# Substitutions in a helical minibinder against Ycf54

The starting design is a 72-residue minibinder that lays two helices against its target, Ycf54 from the PX clade.

Target sequence: MIIKKSKLSNDEKFVAKYYFVAASNKFLLLSEPLEEILRERVQHYKRIKKPIDFWLLRSPAFLQSEQMKEFKDSLANDCCAIVSTQQSFIVWLKLRLNHVAKGEFFAPTLDIPKPLSFDAKS

Starting binder sequence: QEESEEEEEEEEFMEEFREFMREFMKQFREIMREFMEEGGRDRRLRRRDMRRMMEALEDFLEMMMIFLAKNA

Backbone model:
Amino acid sequence: MIIKKSKLSNDEKFVAKYYFVAASNKFLLLSEPLEEILRERVQHYKRIKKPIDFWLLRSPAFLQSEQMKEFKDSLANDCCAIVSTQQSFIVWLKLRLNHVAKGEFFAPTLDIPKPLSFDAKS
Amino acid sequence: QEESEEEEEEEEFMEEFREFMREFMKQFREIMREFMEEGGRDRRLRRRDMRRMMEALEDFLEMMMIFLAKNA
Repeated sequence: MIIKKSKLSNDEKFVAKYYFVAASNKFLLLSEPLEEILRERVQHYKRIKKPIDFWLLRSPAFLQSEQMKEFKDSLANDCCAIVSTQQSFIVWLKLRLNHVAKGEFFAPTLDIPKPLSFDAKS
Repeated sequence: QEESEEEEEEEEFMEEFREFMREFMKQFREIMREFMEEGGRDRRLRRRDMRRMMEALEDFLEMMMIFLAKNA
């Protein structure tokens, strides 16, 4: 396990742990509870001046990694994910959304060089 | 100044934890109600409801472990 020190480094050498929920694009992008949850959380972060630590990724690149090989086999082909460094937020999302898969990964690594990248469909 | 930021973070987590608890209890009571209403009629429904309860408890325990780690 590697301790995160990303805010102390100009370099992406330090590895951090990321948590996520994933499901089909149709399920997540049409979810009214999800849209409301994300909107309210952004507004709250603005009020307390907290940097954003959660992201919605369409076709997340990390799902194509070796770390995620077995996880990906259980998912639909057209997935999106909500990723965060805050474990509790991801557990909360799983509770609220009910039918999503939950997981975690470490990045940056050679396998996942850019944790928040997503692919335009090729 | 760092103590003030730590207090704000703890208060924010406690609010999120309370909201998590309310939603968890709401969902767990619903599963329990369905179990009590249908539990004696169909083994598949009993097994389904038991799985749902176990999954909810697993998520609850994960949140509790996060809470304990933050307050250790």

All structures here are models, so every effect on binding is a computed prediction, not a measurement.

On binder helix 1, E12 hydrogen-bonds to target H44, and E16 forms a salt bridge with target R41. Binder E19, F20 and E23 gather around target W92, with F20 also covering target V91 and L95, and E23 reaching target L95 and R96. Binder Q27 rests against target L95 and hydrogen-bonds to its backbone.

On binder helix 2, D59 and E62 form salt bridges with target K94 and K102, respectively. E62 also hydrogen-bonds to target Q87 and touches V91. Binder M63 lies against target S88 and V91, and binder I66 against target Q87 and S88.

## The surface around target S88

Round 1 makes F13V in binder helix 1, and predicted affinity is lower. The phenylalanine only grazes target S88, yet with valine the binder cannot be placed on the target with confidence. So faint a contact does not explain the loss. The ring may support the binder's own fold, or the beta-branched valine may suit the helix poorly. F13 stays.

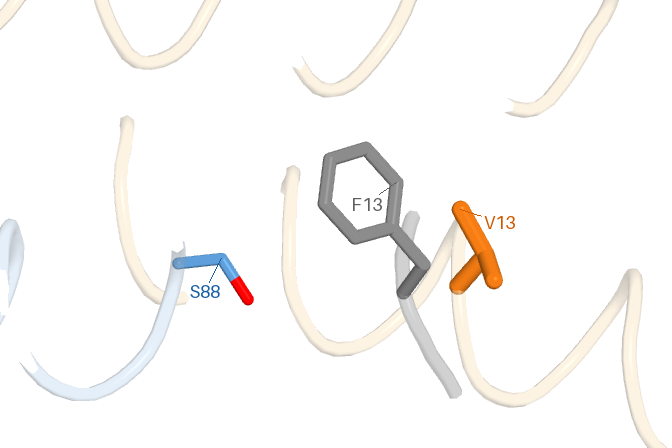
Binder F13V beside target S88, with the old side chain in gray, the new one in orange and the target in blue. Here and below, any dashes link polar atoms that lie close in one sampled model; the text goes by what most predictions agree on, which may be fewer bonds.

Round 2 tries I66F in helix 2, which also lowers predicted affinity. Isoleucine sits against target Q87 and S88, whereas the phenylalanine variant has no reliable bound arrangement from which to read contacts. A rigid ring may be too bulky here. The starting design remains the best so far.

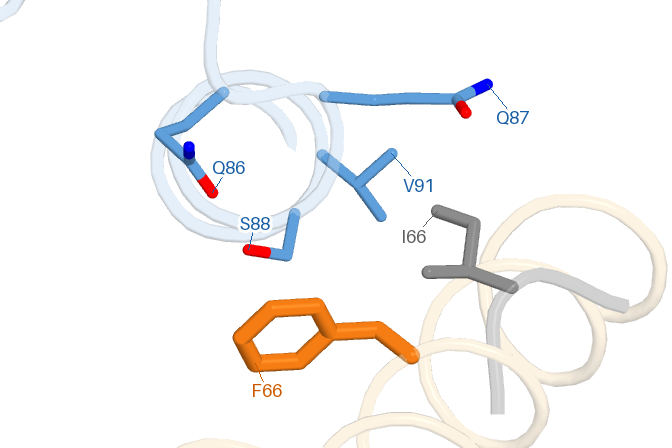
Binder I66F with target Q86, Q87, S88 and V91.

In round 3, E16D in helix 1 gives a much higher predicted affinity. Aspartate keeps the salt bridge that glutamate makes with target R41. It also settles against target S88 and F89, hydrogen-bonding to S88 and to the backbone of F89. Nearby, binder E12 gains packing and a salt bridge with target R41, along with contact to target Y45, while binder I66 loses its contact with target S88.

Aspartate carries the same charge as glutamate on a side chain one methylene shorter. Target S88 and F89 lie at the start of a helix, where exposed backbone NH groups often welcome a carboxylate, so the shorter reach plausibly lets one acid serve both that site and R41. E16D is carried forward.

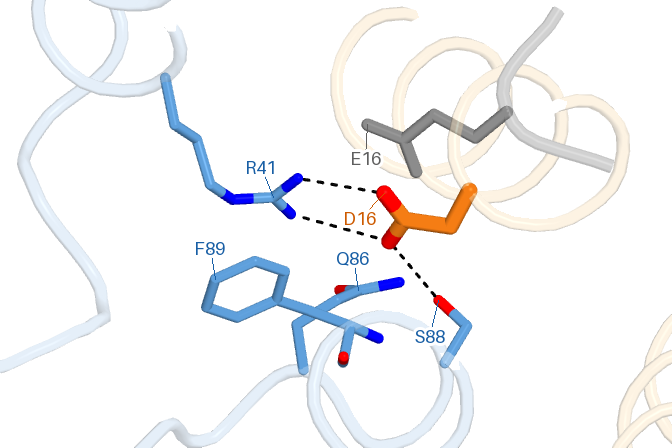
Binder E16D with target R41, Q86, S88 and F89.

## Along the target helix from S88 to R96

Round 4 introduces Q27K in helix 1, and predicted affinity is much lower than for the best design so far. Like glutamine, lysine lies against target L95 and hydrogen-bonds to its backbone. The differences appear farther away: binder D16 loses its hydrogen bond and packing with target S88, binder E12 loses packing with target R41, and binder I66 regains target S88. This suggests a shift in how the binder sits, at the expense of the network around D16. The substitution is dropped.

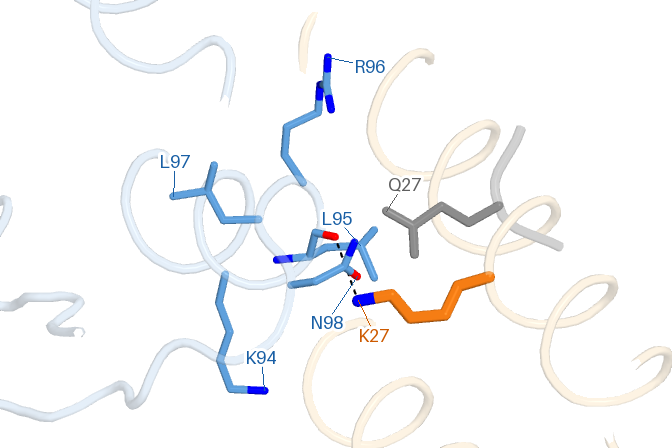
Binder Q27K with target K94, L95, R96, L97 and N98.

Predicted affinity is also much lower with F13H, in round 5. In the design carrying D16, binder F13 rests against target S88, but the histidine variant yields no trustworthy pose. Histidine keeps a ring while being smaller and more polar, which suggests that aromaticity alone is not enough at this position. F13 is retained.

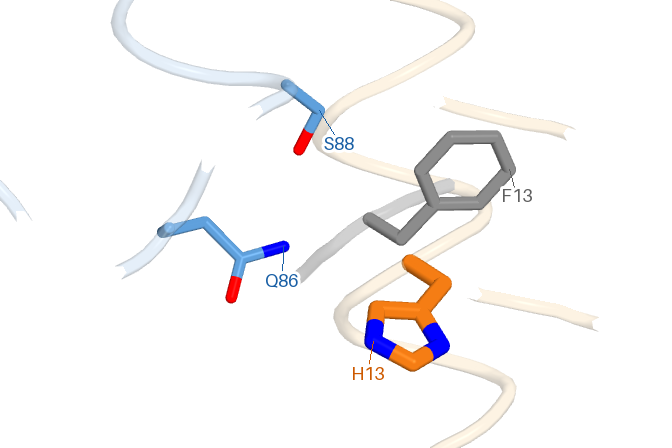
Binder F13H laid onto the earlier design's pose, with target Q86 and S88.

Round 6, M63I in helix 2, sharply lowers predicted affinity. Methionine lies across target S88 and V91, and with isoleucine the binder's placement becomes uncertain. Both side chains are hydrophobic, so shape is the likelier cause: methionine is slender and can bend along a surface, while isoleucine branches next to the backbone. M63 stays.

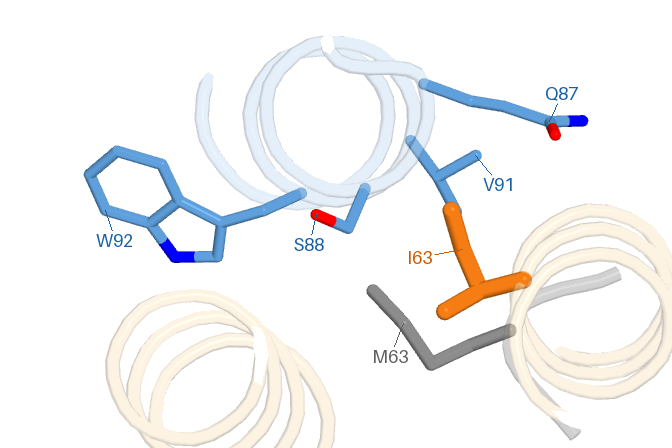
Binder M63I laid onto the earlier design's pose, with target Q87, S88, V91 and W92.

With A56L in helix 2, round 7 reaches a higher predicted affinity. Alanine and leucine each only brush target L95 in this comparison, so the contacts do not account for the gain. Leucine may add some hydrophobic cover beside L95, or improve packing between the binder's own helices. A56L joins E16D in the best design so far.

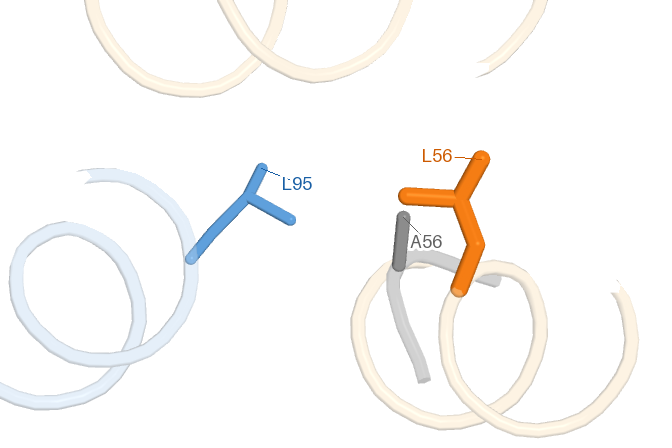
Binder A56L beside target L95.

Round 8 tests Q27V, and predicted affinity falls far lower. Valine has no side-chain donor to replace glutamine's hydrogen bond to the backbone of target L95, and it hardly reaches that residue. Binder E12 also loses its salt bridge and packing with target R41, and its contact with target Y45. On helix 2, E62 gains packing with target Q87 and I66 with target S88, evidently without making up the difference. As in round 4, a change at position 27 seems to disturb the far end of helix 1. Q27 is kept.

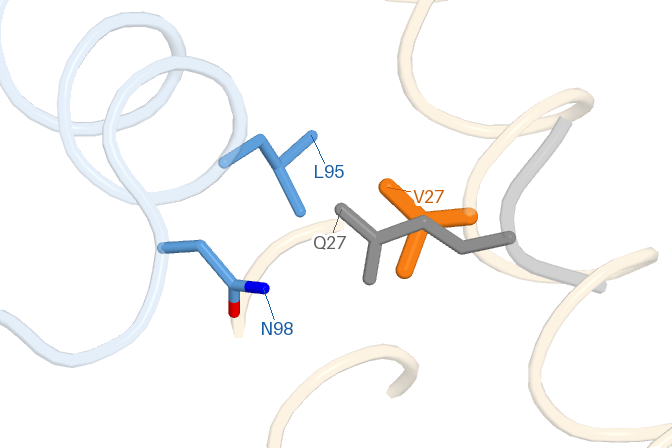
Binder Q27V with target L95 and N98.

In round 9, E23L in helix 1 lowers predicted affinity. Glutamate lies against target L95 and R96, and leucine keeps those contacts while adding target W92. Elsewhere, binder E12 loses packing with target R41. That loss may contribute, as may removing an acid near target R96, but neither cause is established. The extra hydrophobic contact brings no net benefit, and E23 stays.

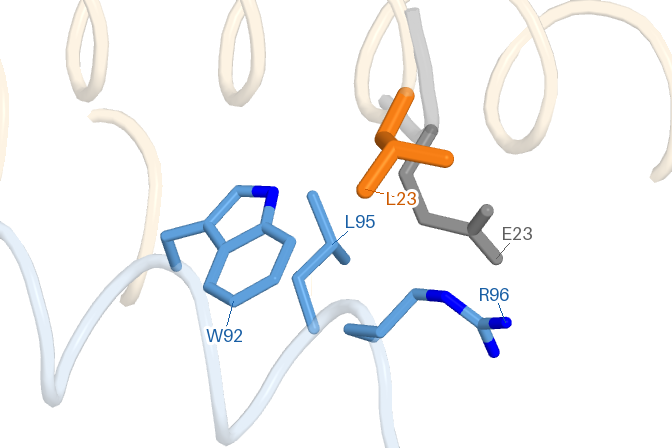
Binder E23L with target W92, L95 and R96.

## Helix 1 beside target W92, R41 and the K49 loop

Round 10 reverses a charge with E19R, and predicted affinity is higher. Both side chains lie against target W92, and the arginine also brings its positive charge close to target R41, which would ordinarily be unfavorable. The contacts therefore offer no clear explanation. One possibility is that arginine suits the tryptophan ring better, through a cation–π interaction, by enough to outweigh the repulsion. E19R is carried forward.

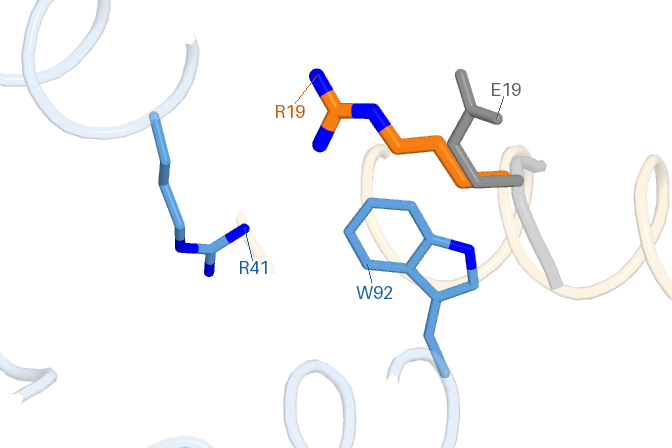
Binder E19R with target R41 and W92.

Round 11 makes E8K near the start of helix 1, again raising predicted affinity. Glutamate only skims target K50. Lysine lies along target I48 and K50 and hydrogen-bonds to the backbones of I48 and K49. A target helix ends here, and such ends leave carbonyl oxygens free to accept hydrogen bonds, which lysine can donate and glutamate cannot. That probably explains why a positive residue is favored beside a lysine-rich loop. The best design so far now carries E8K, E16D, E19R and A56L.

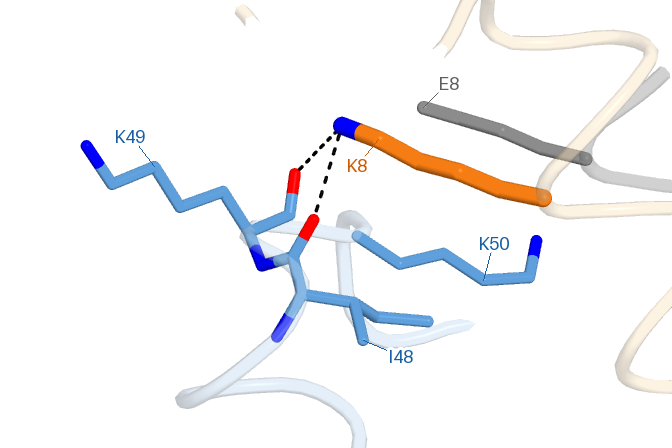
Binder E8K with target I48, K49 and K50.

## The edge at target L95, R96 and N98

Round 12 repeats Q27K on this newer design, and predicted affinity is about the same. Lysine stays against target L95 but trades the backbone hydrogen bond for one to target N98. The losses around binder D16 and E12 seen in round 4 do not recur. The substitutions adopted since then may steady the binder, though none can be singled out. With nothing gained, Q27 remains.

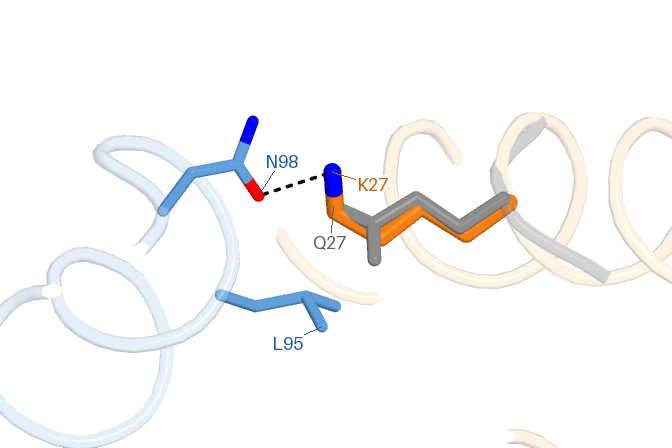
Binder Q27K with target L95 and N98.

E23L returns in round 13 and leaves predicted affinity essentially unchanged. Leucine touches target L95 and R96 just as glutamate does, this time without reaching W92, and binder Q27 loses its hydrogen bond to the target L95 backbone. Set beside round 9, this shows that the cost of a substitution can depend on the rest of the design. Leucine helps in neither setting and is not adopted.

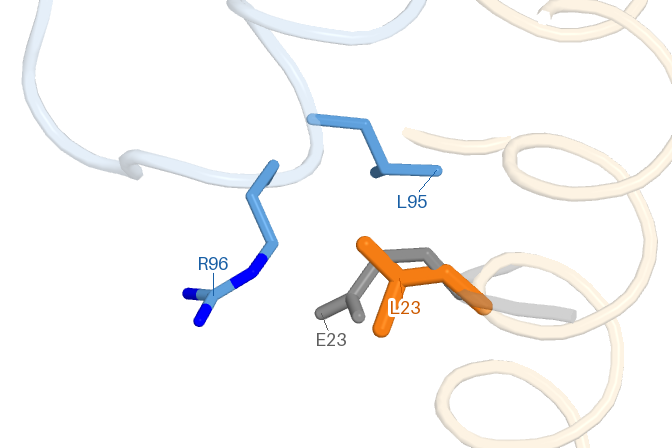
Binder E23L with target L95 and R96.

## The margins of the interface

Round 14 places L68M near the end of helix 2, with no appreciable change in predicted affinity. Neither side chain makes a lasting contact with the target, so a neutral result is reasonable for an exchange between similar hydrophobic residues. L68 stays.

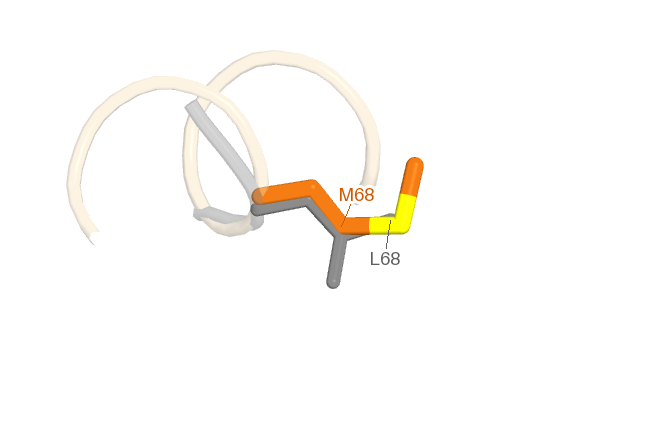
Binder L68M, with no target residue close enough to be drawn.

Predicted affinity also holds level for E5K, in round 15. Glutamate at this early position in helix 1 just brushes target P51, and lysine finds no steady partner. The same charge reversal helps at position 8, which suggests that the gain there comes from local contacts more than from a less negative binder. E5K is set aside.

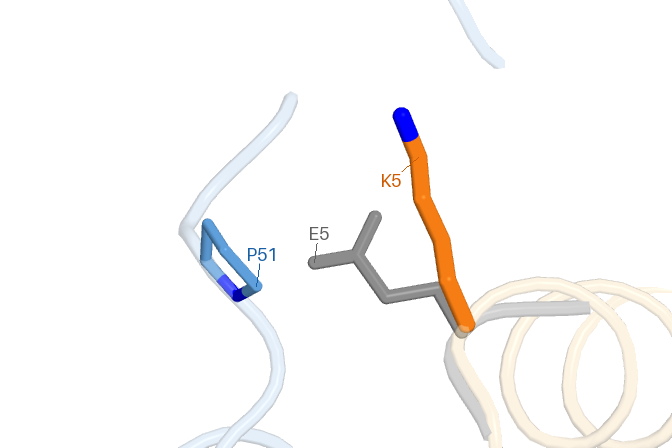
Binder E5K beside target P51.

## Around the central target helix

Round 16 tries D59S in helix 2, and predicted affinity hardly moves. Aspartate lies against target K94 and forms a salt bridge with it, whereas serine makes only glancing contact with target V91 and L95. Binder L56, which by now rests against target L95, loses that packing too. The salt bridge may be worth little overall, as is common for ion pairs that compete with water. D59 is kept.

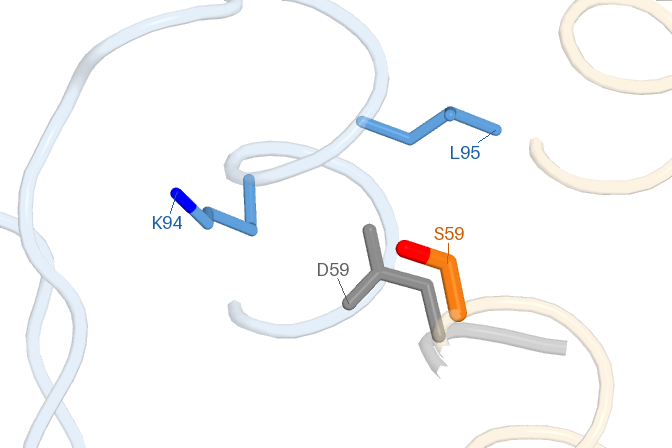
Binder D59S with target K94 and L95.

In round 17, F13L gives about the same predicted affinity as the best design so far. Phenylalanine sits against target S88, while leucine only grazes target Q86 and S88. Binder K8 gains packing with target K49, and binder I66 with target S88. Given the losses with valine and histidine, a sizeable hydrophobic residue that suits a helix may be what matters here. Those substitutions are tested on earlier designs, however, so the newer one could simply be more forgiving. F13 stays.

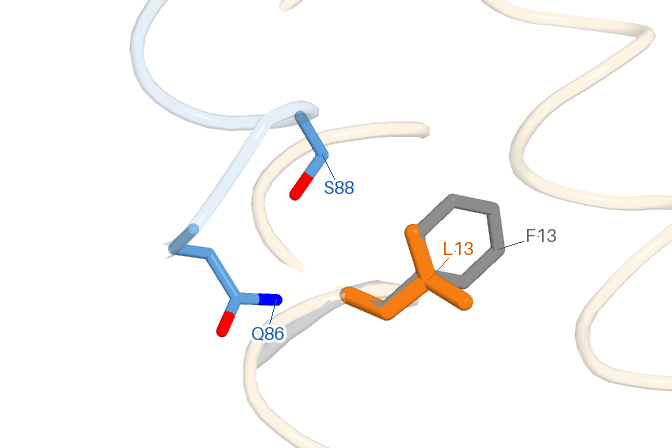
Binder F13L with target Q86 and S88.

Round 18 makes E23R, and predicted affinity is again comparable. Arginine keeps the contacts with target L95 and R96 and adds a hydrogen bond to the R96 backbone, but it also brings like charges together at R96. The bond and the repulsion may roughly cancel. The substitution is not carried forward.

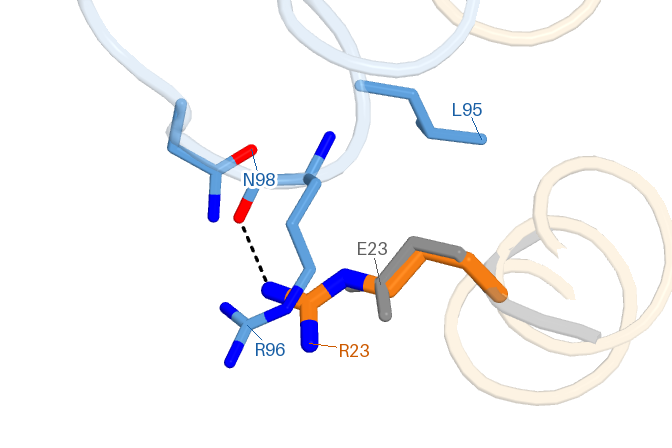
Binder E23R with target L95, R96 and N98.

## The whole interface

The best design overall is the one from round 11, carrying E8K, E16D, E19R and A56L. Its predicted affinity is much higher than that of the starting design, and its interface is modeled with confidence.

Final binder sequence: QEESEEEKEEEEFMEDFRRFMREFMKQFREIMREFMEEGGRDRRLRRRDMRRMMELLEDFLEMMMIFLAKNA

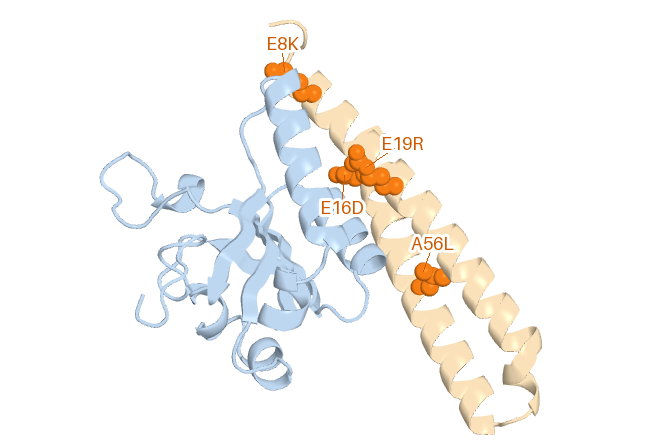
The whole final complex, with the target in pale blue, the binder in pale orange and the side chains that differ from the start as orange spheres.

The predictions favor a binder that covers the hydrophobic patch of target V91, W92 and L95 and places polar groups precisely beside it. The clearest preference is for a short acid at binder position 16, where aspartate joins target R41, S88 and the F89 backbone. Binder E12 supports it through target R41, H44 and Y45. Lysine is favored at binder position 8, donating hydrogen bonds to the target backbone at I48 and K49, and arginine at position 19, against target W92. Neither would be chosen by pairing opposite charges alone.

Over and around the patch, the models favor leucine over alanine at binder position 56, methionine over isoleucine at 63, and isoleucine over phenylalanine at 66. Position 13 accepts phenylalanine or, in the final design, leucine. Position 27 appears to need a long hydrogen-bond donor near target L95, with glutamine more dependable than lysine. Binder F20 sits in the middle of the patch, though neither it nor E12 is tested by substitution.

The predictions argue against valine at binder positions 13 and 27, histidine at 13, isoleucine at 63 and phenylalanine at 66. Binder positions 5, 23, 59 and 68 tolerate the changes tried in the final design without gaining from them. Because E23L and Q27K lower predicted affinity in earlier designs, such tolerance should not be assumed to carry over from one design to another.